The target is the cell division protein ZapA from Pseudomonadota.

Target sequence: MEVKILDKEYLVACPHEAQDGLRKAAMHLDHKMREIRESGKVFGTEKIAVMAALNLTYELIEQSLSSSDTQKYVTEMNDKLDTILSNIK

Starting antibody Fv, numbered sequentially along each chain: VH: EVQLVESGGGLVQPGGSLRLSCVASGFTVSDDMMNWVRQAPGKGLEWLSYIDGEEGETYYADSVKGRFTISRDNAKNSMYLQMNSLRAEDTAVYYCVRAKFQIYGGGYVYLADSWGQGTLVTVSS VL: DIVMTQSPLSLPVTPGEPASISCRSSQSLLLLFNQHLDWYLQKPGQSPQLLIYLASNRASGVPDRFSGSGSGTDFTLKISRVEAEDVGVYYCMQGYKGNTFGQGTRLEIK

A model of the two together, with the target as the first chain:
């Protein structure tokens, strides 16, 4: 399948069931890269791509940290419950 | 220490040409975004032009596009503004400005933290 | 094109009193999680100097009595206690697309 990002076409091999997801990802990346290009502050496709990737990775890491904090809270609650249950016996 | 020294201002007739220079020290001009900003007497600031450090791509305000050309000479660590077809409304103090690129919070910022003293251009009929 | 509007244009202040300057953009300045709005001060007879970048960050050497806030289209610069050395013209500038200054706010001591 072909995807278009910053007016360049890329031929990408993928399973049929992943094509819709990949198309949506390419559209999202294209929109972000166009926003960066239109700022007039970041020049060259490589630099624009690096900025887009950094931004997406930063967002992903922040979501991961939030998930890790949530898991830590659940772990602390389970430890408290285990302690309580041990004392009932 | 970062320093920016402008030169080349003066009196010029309408329709004439003038070339401003900015000599930089304490940093490399090709590493940062270099800019020209002007201020007409008694008026506010106008961002005129900039040149990207890495790619050398340029931006111009509509008021000067087609008449002014920004350039740099990396060997001399200098930036220039070639001004052609000058008009009375181009009369201003012209500032050389360095904007340092930084990654910040999943994005970027250009810190315009270093300004020259300015050079006066007077376009008189 | 992005229009930057400052208010007030003239701001007389008694020394030691707080001051507040408003800046409004014709469109959102949010890009990649950052608010691309900077503040500059031009003291009498001097070149402009950077005060605040990305809406709320003080530039190096700027006293903590200066603070910036806001998001989207509405931004504010505050000076908690105005000093005589704070006299000058304050400009906001959008850096979202190109660079565009507001009209400036002249701060004067009464």

Every structure and binding effect described here is calculated, and none has been measured.

Problem. What does VH Gly106→Asn + VH Tyr110→Leu, in CDR-H3, do to the starting design?

Solution. The pair is predicted to destabilize the complex severely, and the starting design remains the template. VH Gly106 hydrogen-bonds through its backbone to target Asn55, while VH Tyr110 rests on target Lys41 and bonds to its backbone. The variant cannot be placed reliably, so its contacts are unknown.

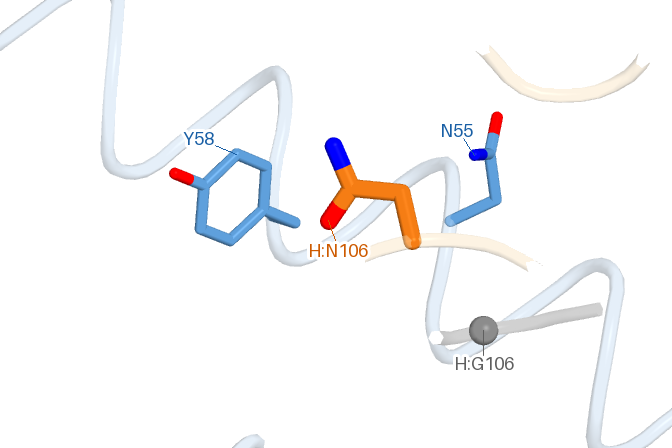
VH Gly106→Asn near target Asn55 and Tyr58, with the old residue gray, the new one orange and the target's residues blue. Here and below, any dashes link polar atoms that lie close in one sampled model; the description keeps to bonds found in a majority of the models.

Problem. How does VL Tyr96→Arg + VL Gly98→Tyr, in CDR-L3, compare?

Solution. This variant outperforms in silico and becomes the template. VL Tyr98 keeps the glycine's backbone hydrogen bonds to target Ser39 and Lys41 and adds packing against Gly40. VL Arg96, like the tyrosine, only grazes target Ser39, but also brings a positive charge near Glu35. Either mutation could explain the gain.

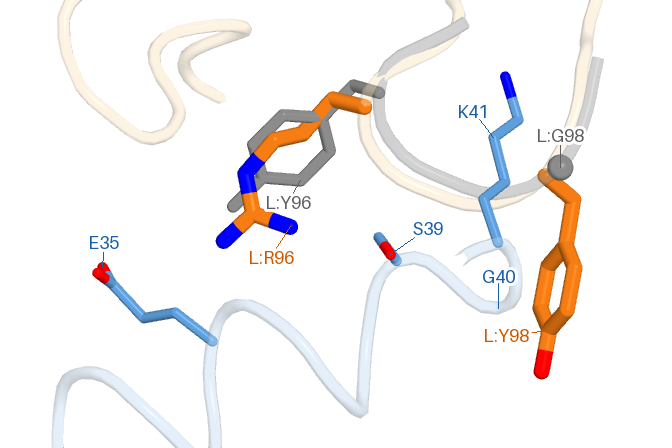
VL Tyr96→Arg + VL Gly98→Tyr beside target Glu35, Ser39, Gly40 and Lys41.

Problem. What follows from VH Gly105→Leu in CDR-H3?

Solution. Predicted binding is essentially unchanged, and the template stays. The glycine hardly reaches target Tyr58, whereas leucine lies against both Asn55 and Tyr58. There is evidently room here, but the added contact brings no clear benefit.

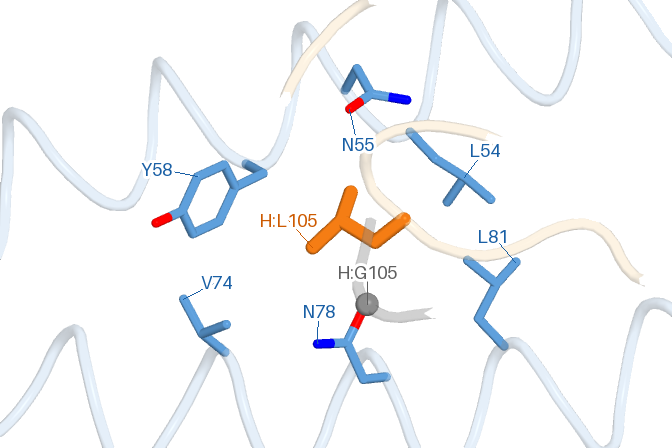
VH Gly105→Leu with target Leu54, Asn55 and Tyr58.

Problem. How does VH Gly106→Asn + VL Leu31→Phe, spanning CDR-H3 and CDR-L1, fare?

Solution. It is predicted to bind more weakly and is dropped. VL Phe31 extends the leucine's contact with target Glu35 to Ile36 and Ser39. However, VH Asn106 trades the backbone bond to target Asn55 for packing on Tyr58, and VH Tyr108 loses its hydrogen bond to target Ser39. The new packing may not repay those polar losses.

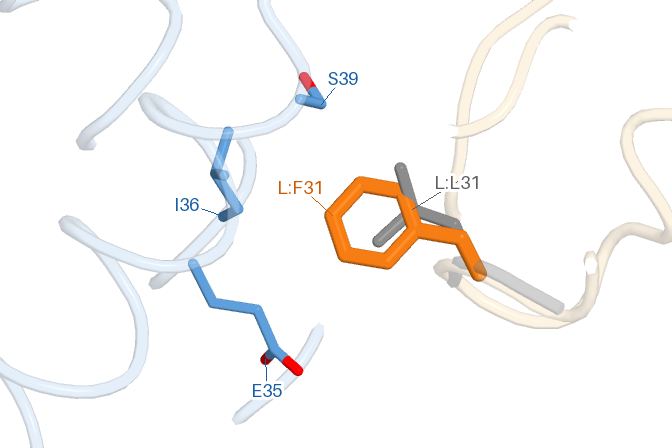
VL Leu31→Phe against target Glu35, Ile36 and Ser39.

Problem. What is the effect of VH Phe101→His + VL Leu32→Ser + VL Gly95→Arg?

Solution. The variant underperforms badly in silico and is discarded. In the template, VH Phe101 in CDR-H3 skims target Met51, VL Leu32 in CDR-L1 lies against target Lys32, Ile36 and Asn55, and the VL Gly95 backbone in CDR-L3 bonds to target Lys41. No dependable pose emerges. Losing hydrophobic surface or crowding a positive charge against the lysine could each contribute.

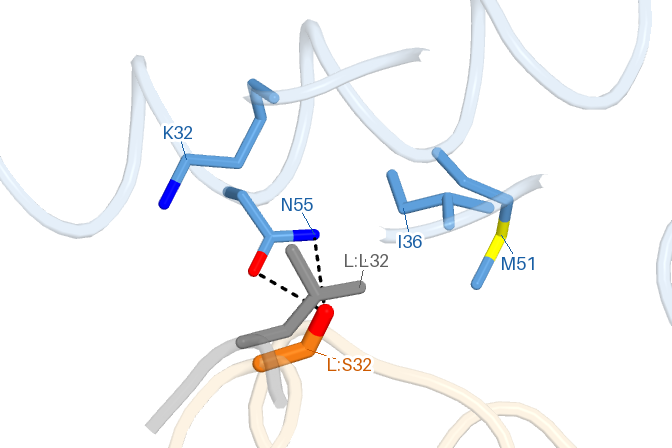
VL Leu32→Ser near target Lys32, Ile36, Met51 and Asn55.

Problem. Where does VH Gly107→Asn + VH Tyr110→Ile + VL Gly95→Val, across both CDR3 loops, lead?

Solution. Much weaker binding is predicted, so the template stands. VH Asn107 brushes target Met51 as the glycine did, and VL Val95 retains the backbone bond to target Lys41. VH Ile110 still packs on that lysine but lacks the tyrosine's hydrogen bond, and VH Ile103 leaves target Leu54. These modest changes do not explain so large a drop.

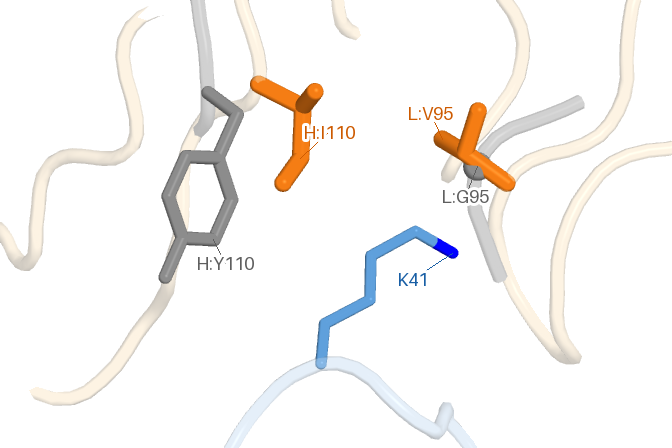
VH Tyr110→Ile + VL Gly95→Val around target Lys41.

Problem. What happens with VL Arg96→Ser + VL Asn99→His in CDR-L3?

Solution. The mutations are predicted to destabilize the complex and are not kept. VL His99 preserves the asparagine's hydrogen bond to target Lys41 and adds packing there. VL Ser96 still grazes target Ser39 but no longer reaches Glu35. Removing the positive charge near that glutamate is a plausible cost, though it is not tested alone.

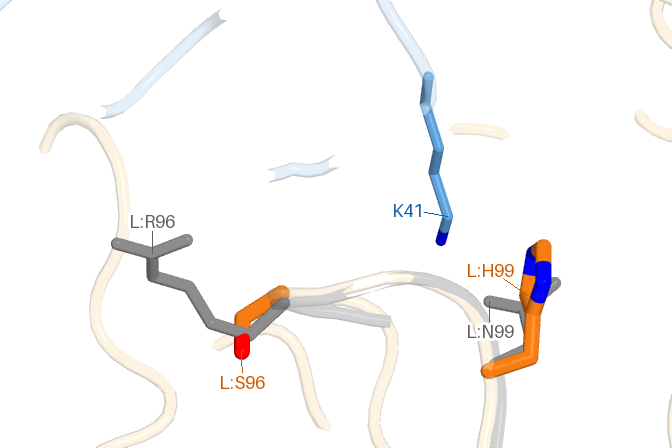
VL Arg96→Ser + VL Asn99→His, with target Lys41.

Problem. What does VH Gly106→Tyr do by itself?

Solution. It underperforms the template in silico and is set aside. Like asparagine at this position, tyrosine packs on target Tyr58 while the backbone bond to Asn55 disappears. VH Ile103 again loses target Leu54. Glycine probably allows a close approach or backbone shape that these larger residues disturb.

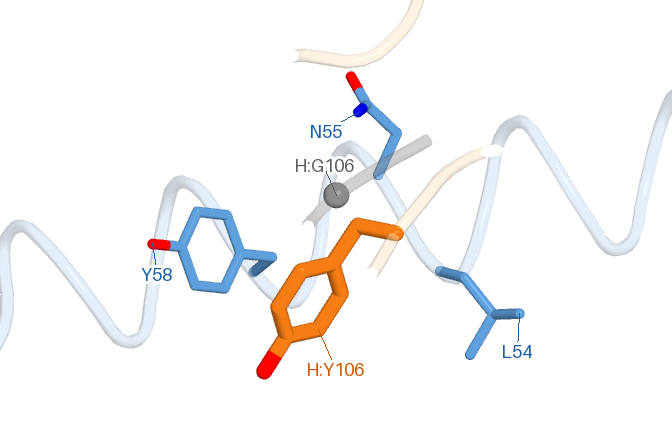
VH Gly106→Tyr beside target Leu54, Asn55 and Tyr58.

Problem. How does VH Tyr108→Trp + VH Tyr110→Val + VL Gly95→Asn, in the CDR3 loops, perform?

Solution. The variant is predicted to bind more tightly, and all three mutations enter the template. VH Trp108 gives up the tyrosine's hydrogen bond to target Ser39, but its broader ring covers Ile36, Ser39 and Lys41 as well as Val42 and Met51. VH Val110 keeps the packing on target Lys41 without the hydrogen bond, and VL Asn95 keeps its backbone bond to that lysine. VH Phe101 also gains target Lys41 and Val42. Fuller coverage of this largely nonpolar patch is a likely explanation, although no mutation is isolated.

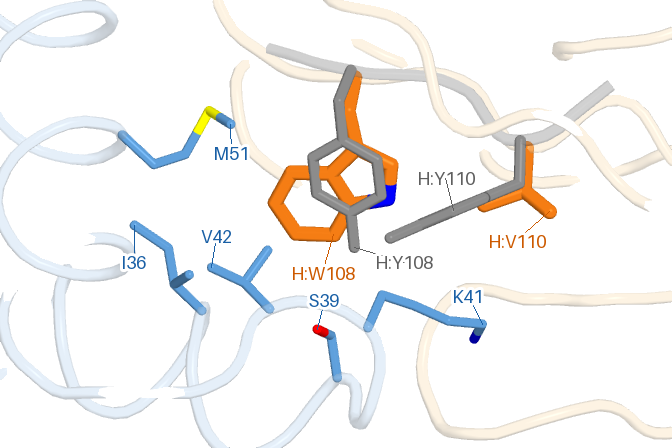
VH Tyr108→Trp + VH Tyr110→Val with target Ile36, Ser39, Lys41, Val42 and Met51.

Problem. What comes of pairing CDR-H2 and CDR-H3 mutations in VH Asp52→Met + VH Glu57→Pro + VH Gly106→Tyr?

Solution. Strong destabilization is predicted, and the template is retained. VH Met52 contacts target Lys41 in place of Phe43, while VH Pro57 keeps target Phe43 and adds Lys41. VH Glu54 and Glu55 lose their salt bridges to target Lys47. VH Tyr106 packs on target Leu54 and Tyr58 but again forfeits the Asn55 bond, which probably accounts for part of the decline.

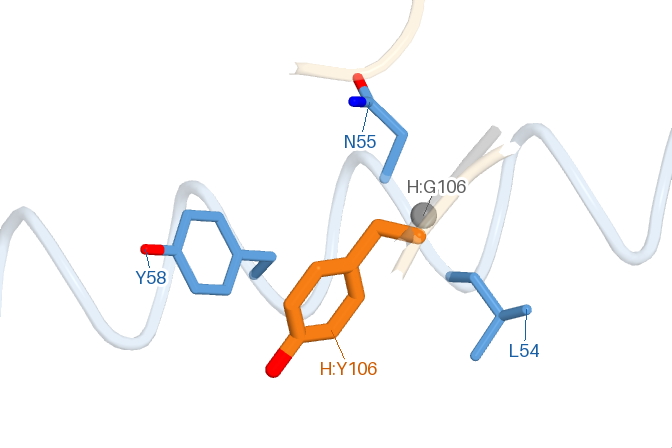
VH Gly106→Tyr against target Leu54, Asn55 and Tyr58.

Problem. How does the template respond to VH Gln102→Lys + VH Gly105→Leu in CDR-H3?

Solution. This variant is predicted to bind far more weakly and is rejected. VH Lys102 forms a salt bridge with target Asp82, where glutamine had no stable partner. VH Leu105, unlike the glycine, packs on target Leu54, Asn55, Tyr58, Val74 and Met77, with backbone bonds to Asn55 and Asn78. Meanwhile, VH Phe101 loses target Val42 and Met51, and VH Glu55 loses target Phe43. Since the leucine was neutral in an earlier template, the lysine or the combination may pull the loop from its hydrophobic seat.

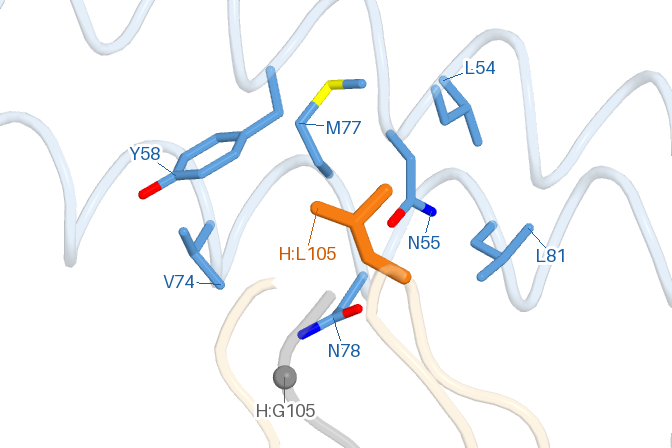
VH Gly105→Leu among target Leu54, Asn55, Tyr58, Val74, Met77 and Asn78.

Problem. What results from VH Glu57→Tyr + VH Gly105→Ala + VL Leu31→Phe?

Solution. It underperforms by a wide margin in silico and is not adopted. VH Tyr57 keeps the glutamate's contact with target Phe43, and VH Ala105 grazes target Met51 and Leu54 instead of Tyr58. VL Phe31 exchanges target Glu35 for Ile36 and Met51. The binder shifts, separating VH Glu55 from target Phe43 and Lys47, and VH Tyr50 from target Lys41. The added bulk may force this rearrangement.

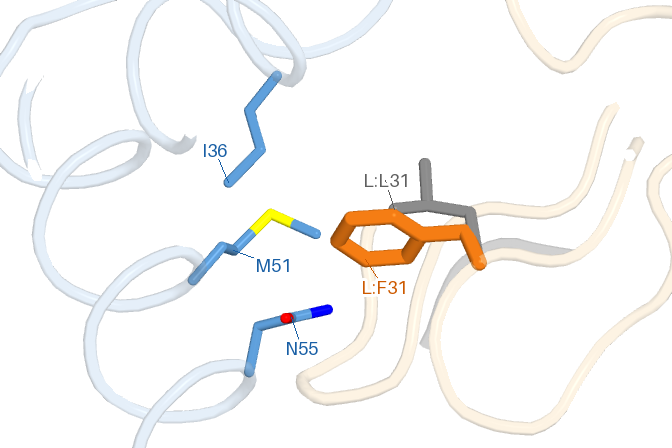
VL Leu31→Phe near target Ile36, Met51 and Asn55.

Problem. What is the consequence of VL Phe33→Gly in CDR-L1?

Solution. The mutation is predicted to stabilize the complex and joins the template. The phenylalanine lay against target Asn55, Tyr58 and Glu59, whereas glycine makes no lasting contact. VH Phe101 also loses target Lys41. The contacts do not explain the gain; perhaps the ring suited this polar surface poorly, or glycine relaxes the loop.

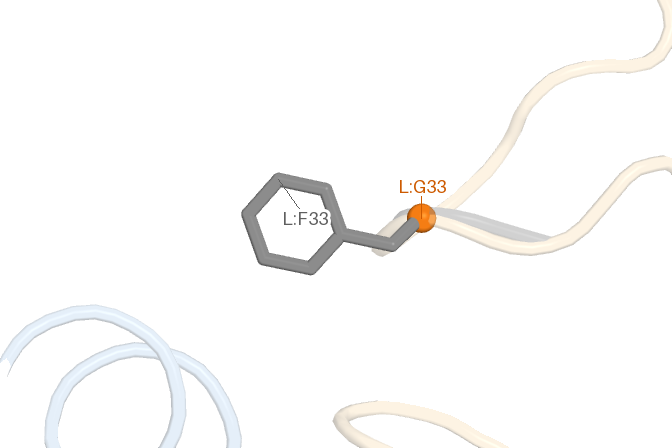
VL Phe33→Gly, with no target residue near enough to be drawn.

Problem. How does VH Ile103→Val + VL Leu32→Arg, in CDR-H3 and CDR-L1, turn out?

Solution. Predicted binding is much weaker, leaving the template in place. VH Ile103 sits on target Met51 and Leu54, and VL Leu32 on target Lys32, Ile36, Met51 and Asn55. The variant has no trustworthy pose. Valine shortens one hydrophobic contact, and arginine puts charge into the other. The earlier loss of pose with VL Ser32 also suggests a need for a nonpolar residue there, though neither substitution is tested alone.

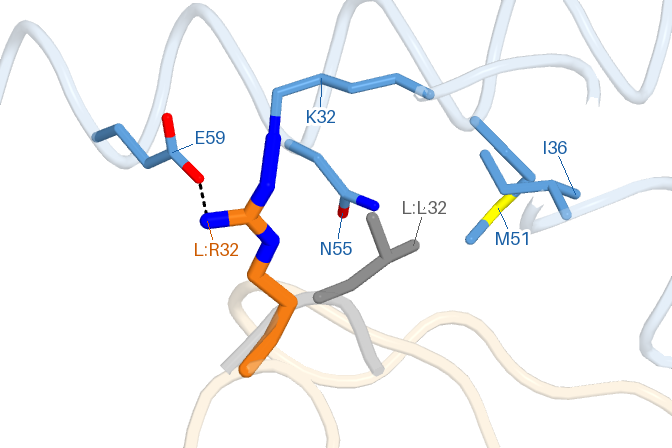
VL Leu32→Arg near target Lys32, Ile36, Met51, Asn55 and Glu59.

Problem. What does VH Asp52→Gln + VH Glu55→Asp + VH Val110→Ile change?

Solution. The variant roughly ties in silico, so the template is kept. VH Gln52 stays on target Phe43 and adds a hydrogen bond to the Lys41 backbone, while VH Ile110 packs on that lysine as valine did. The shorter VH Asp55 loses target Phe43 and the Lys47 salt bridge. The VH Glu54 bridge also goes, as does VH Phe101 packing on target Val42 and Met51. Either gains offset losses, or these contacts matter little.

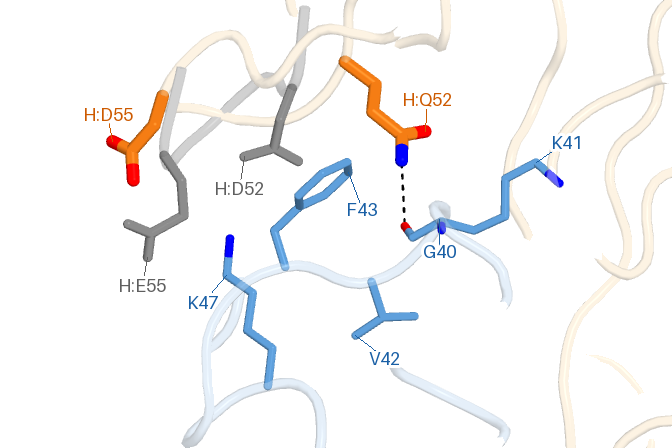
VH Asp52→Gln + VH Glu55→Asp near target Lys41, Phe43 and Lys47.

The best design carries VH Tyr108→Trp + VH Tyr110→Val + VL Phe33→Gly + VL Gly95→Asn + VL Tyr96→Arg + VL Gly98→Tyr. It far outperforms the starting design in silico, with moderate confidence in its interface.

Final sequence: VH: EVQLVESGGGLVQPGGSLRLSCVASGFTVSDDMMNWVRQAPGKGLEWLSYIDGEEGETYYADSVKGRFTISRDNAKNSMYLQMNSLRAEDTAVYYCVRAKFQIYGGGWVVLADSWGQGTLVTVSS VL: DIVMTQSPLSLPVTPGEPASISCRSSQSLLLLGNQHLDWYLQKPGQSPQLLIYLASNRASGVPDRFSGSGSGTDFTLKISRVEAEDVGVYYCMQNRKYNTFGQGTRLEIK

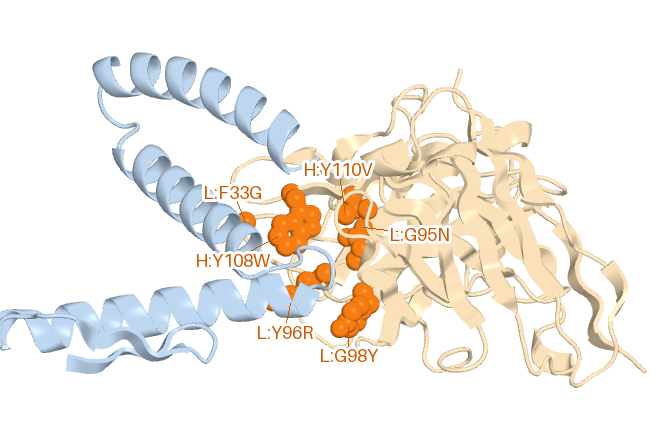
The final complex, with the target pale blue, the binder pale orange and the mutated side chains as orange spheres.

The predictions favor a binder that grips the target's Gly40–Phe43 loop and covers the neighboring helices. Target Ser39 and Lys41 take hydrogen bonds from the backbone at VL 95 and 98, with VL Asn99 also bonding the lysine, and CDR-H2 rests on target Phe43. The patch formed by target Ile36, Val42, Met51 and Leu54 suits a broad aromatic at VH 108, supported by hydrophobic VH Phe101, VH Ile103 and VL Leu32. In the final model, VL Arg96 pairs with target Glu35, and VH Glu54 and Glu55 with target Lys47, although the latter bridges appear replaceable.

Glycine is favored at VH 106, where it preserves the bond to target Asn55, and over phenylalanine at VL 33. The predictions argue against bulk at VH 106 and, less firmly, against phenylalanine at VL 31 or polar residues at VL 32. Extra packing on target Tyr58 brings no predicted gain in any variant.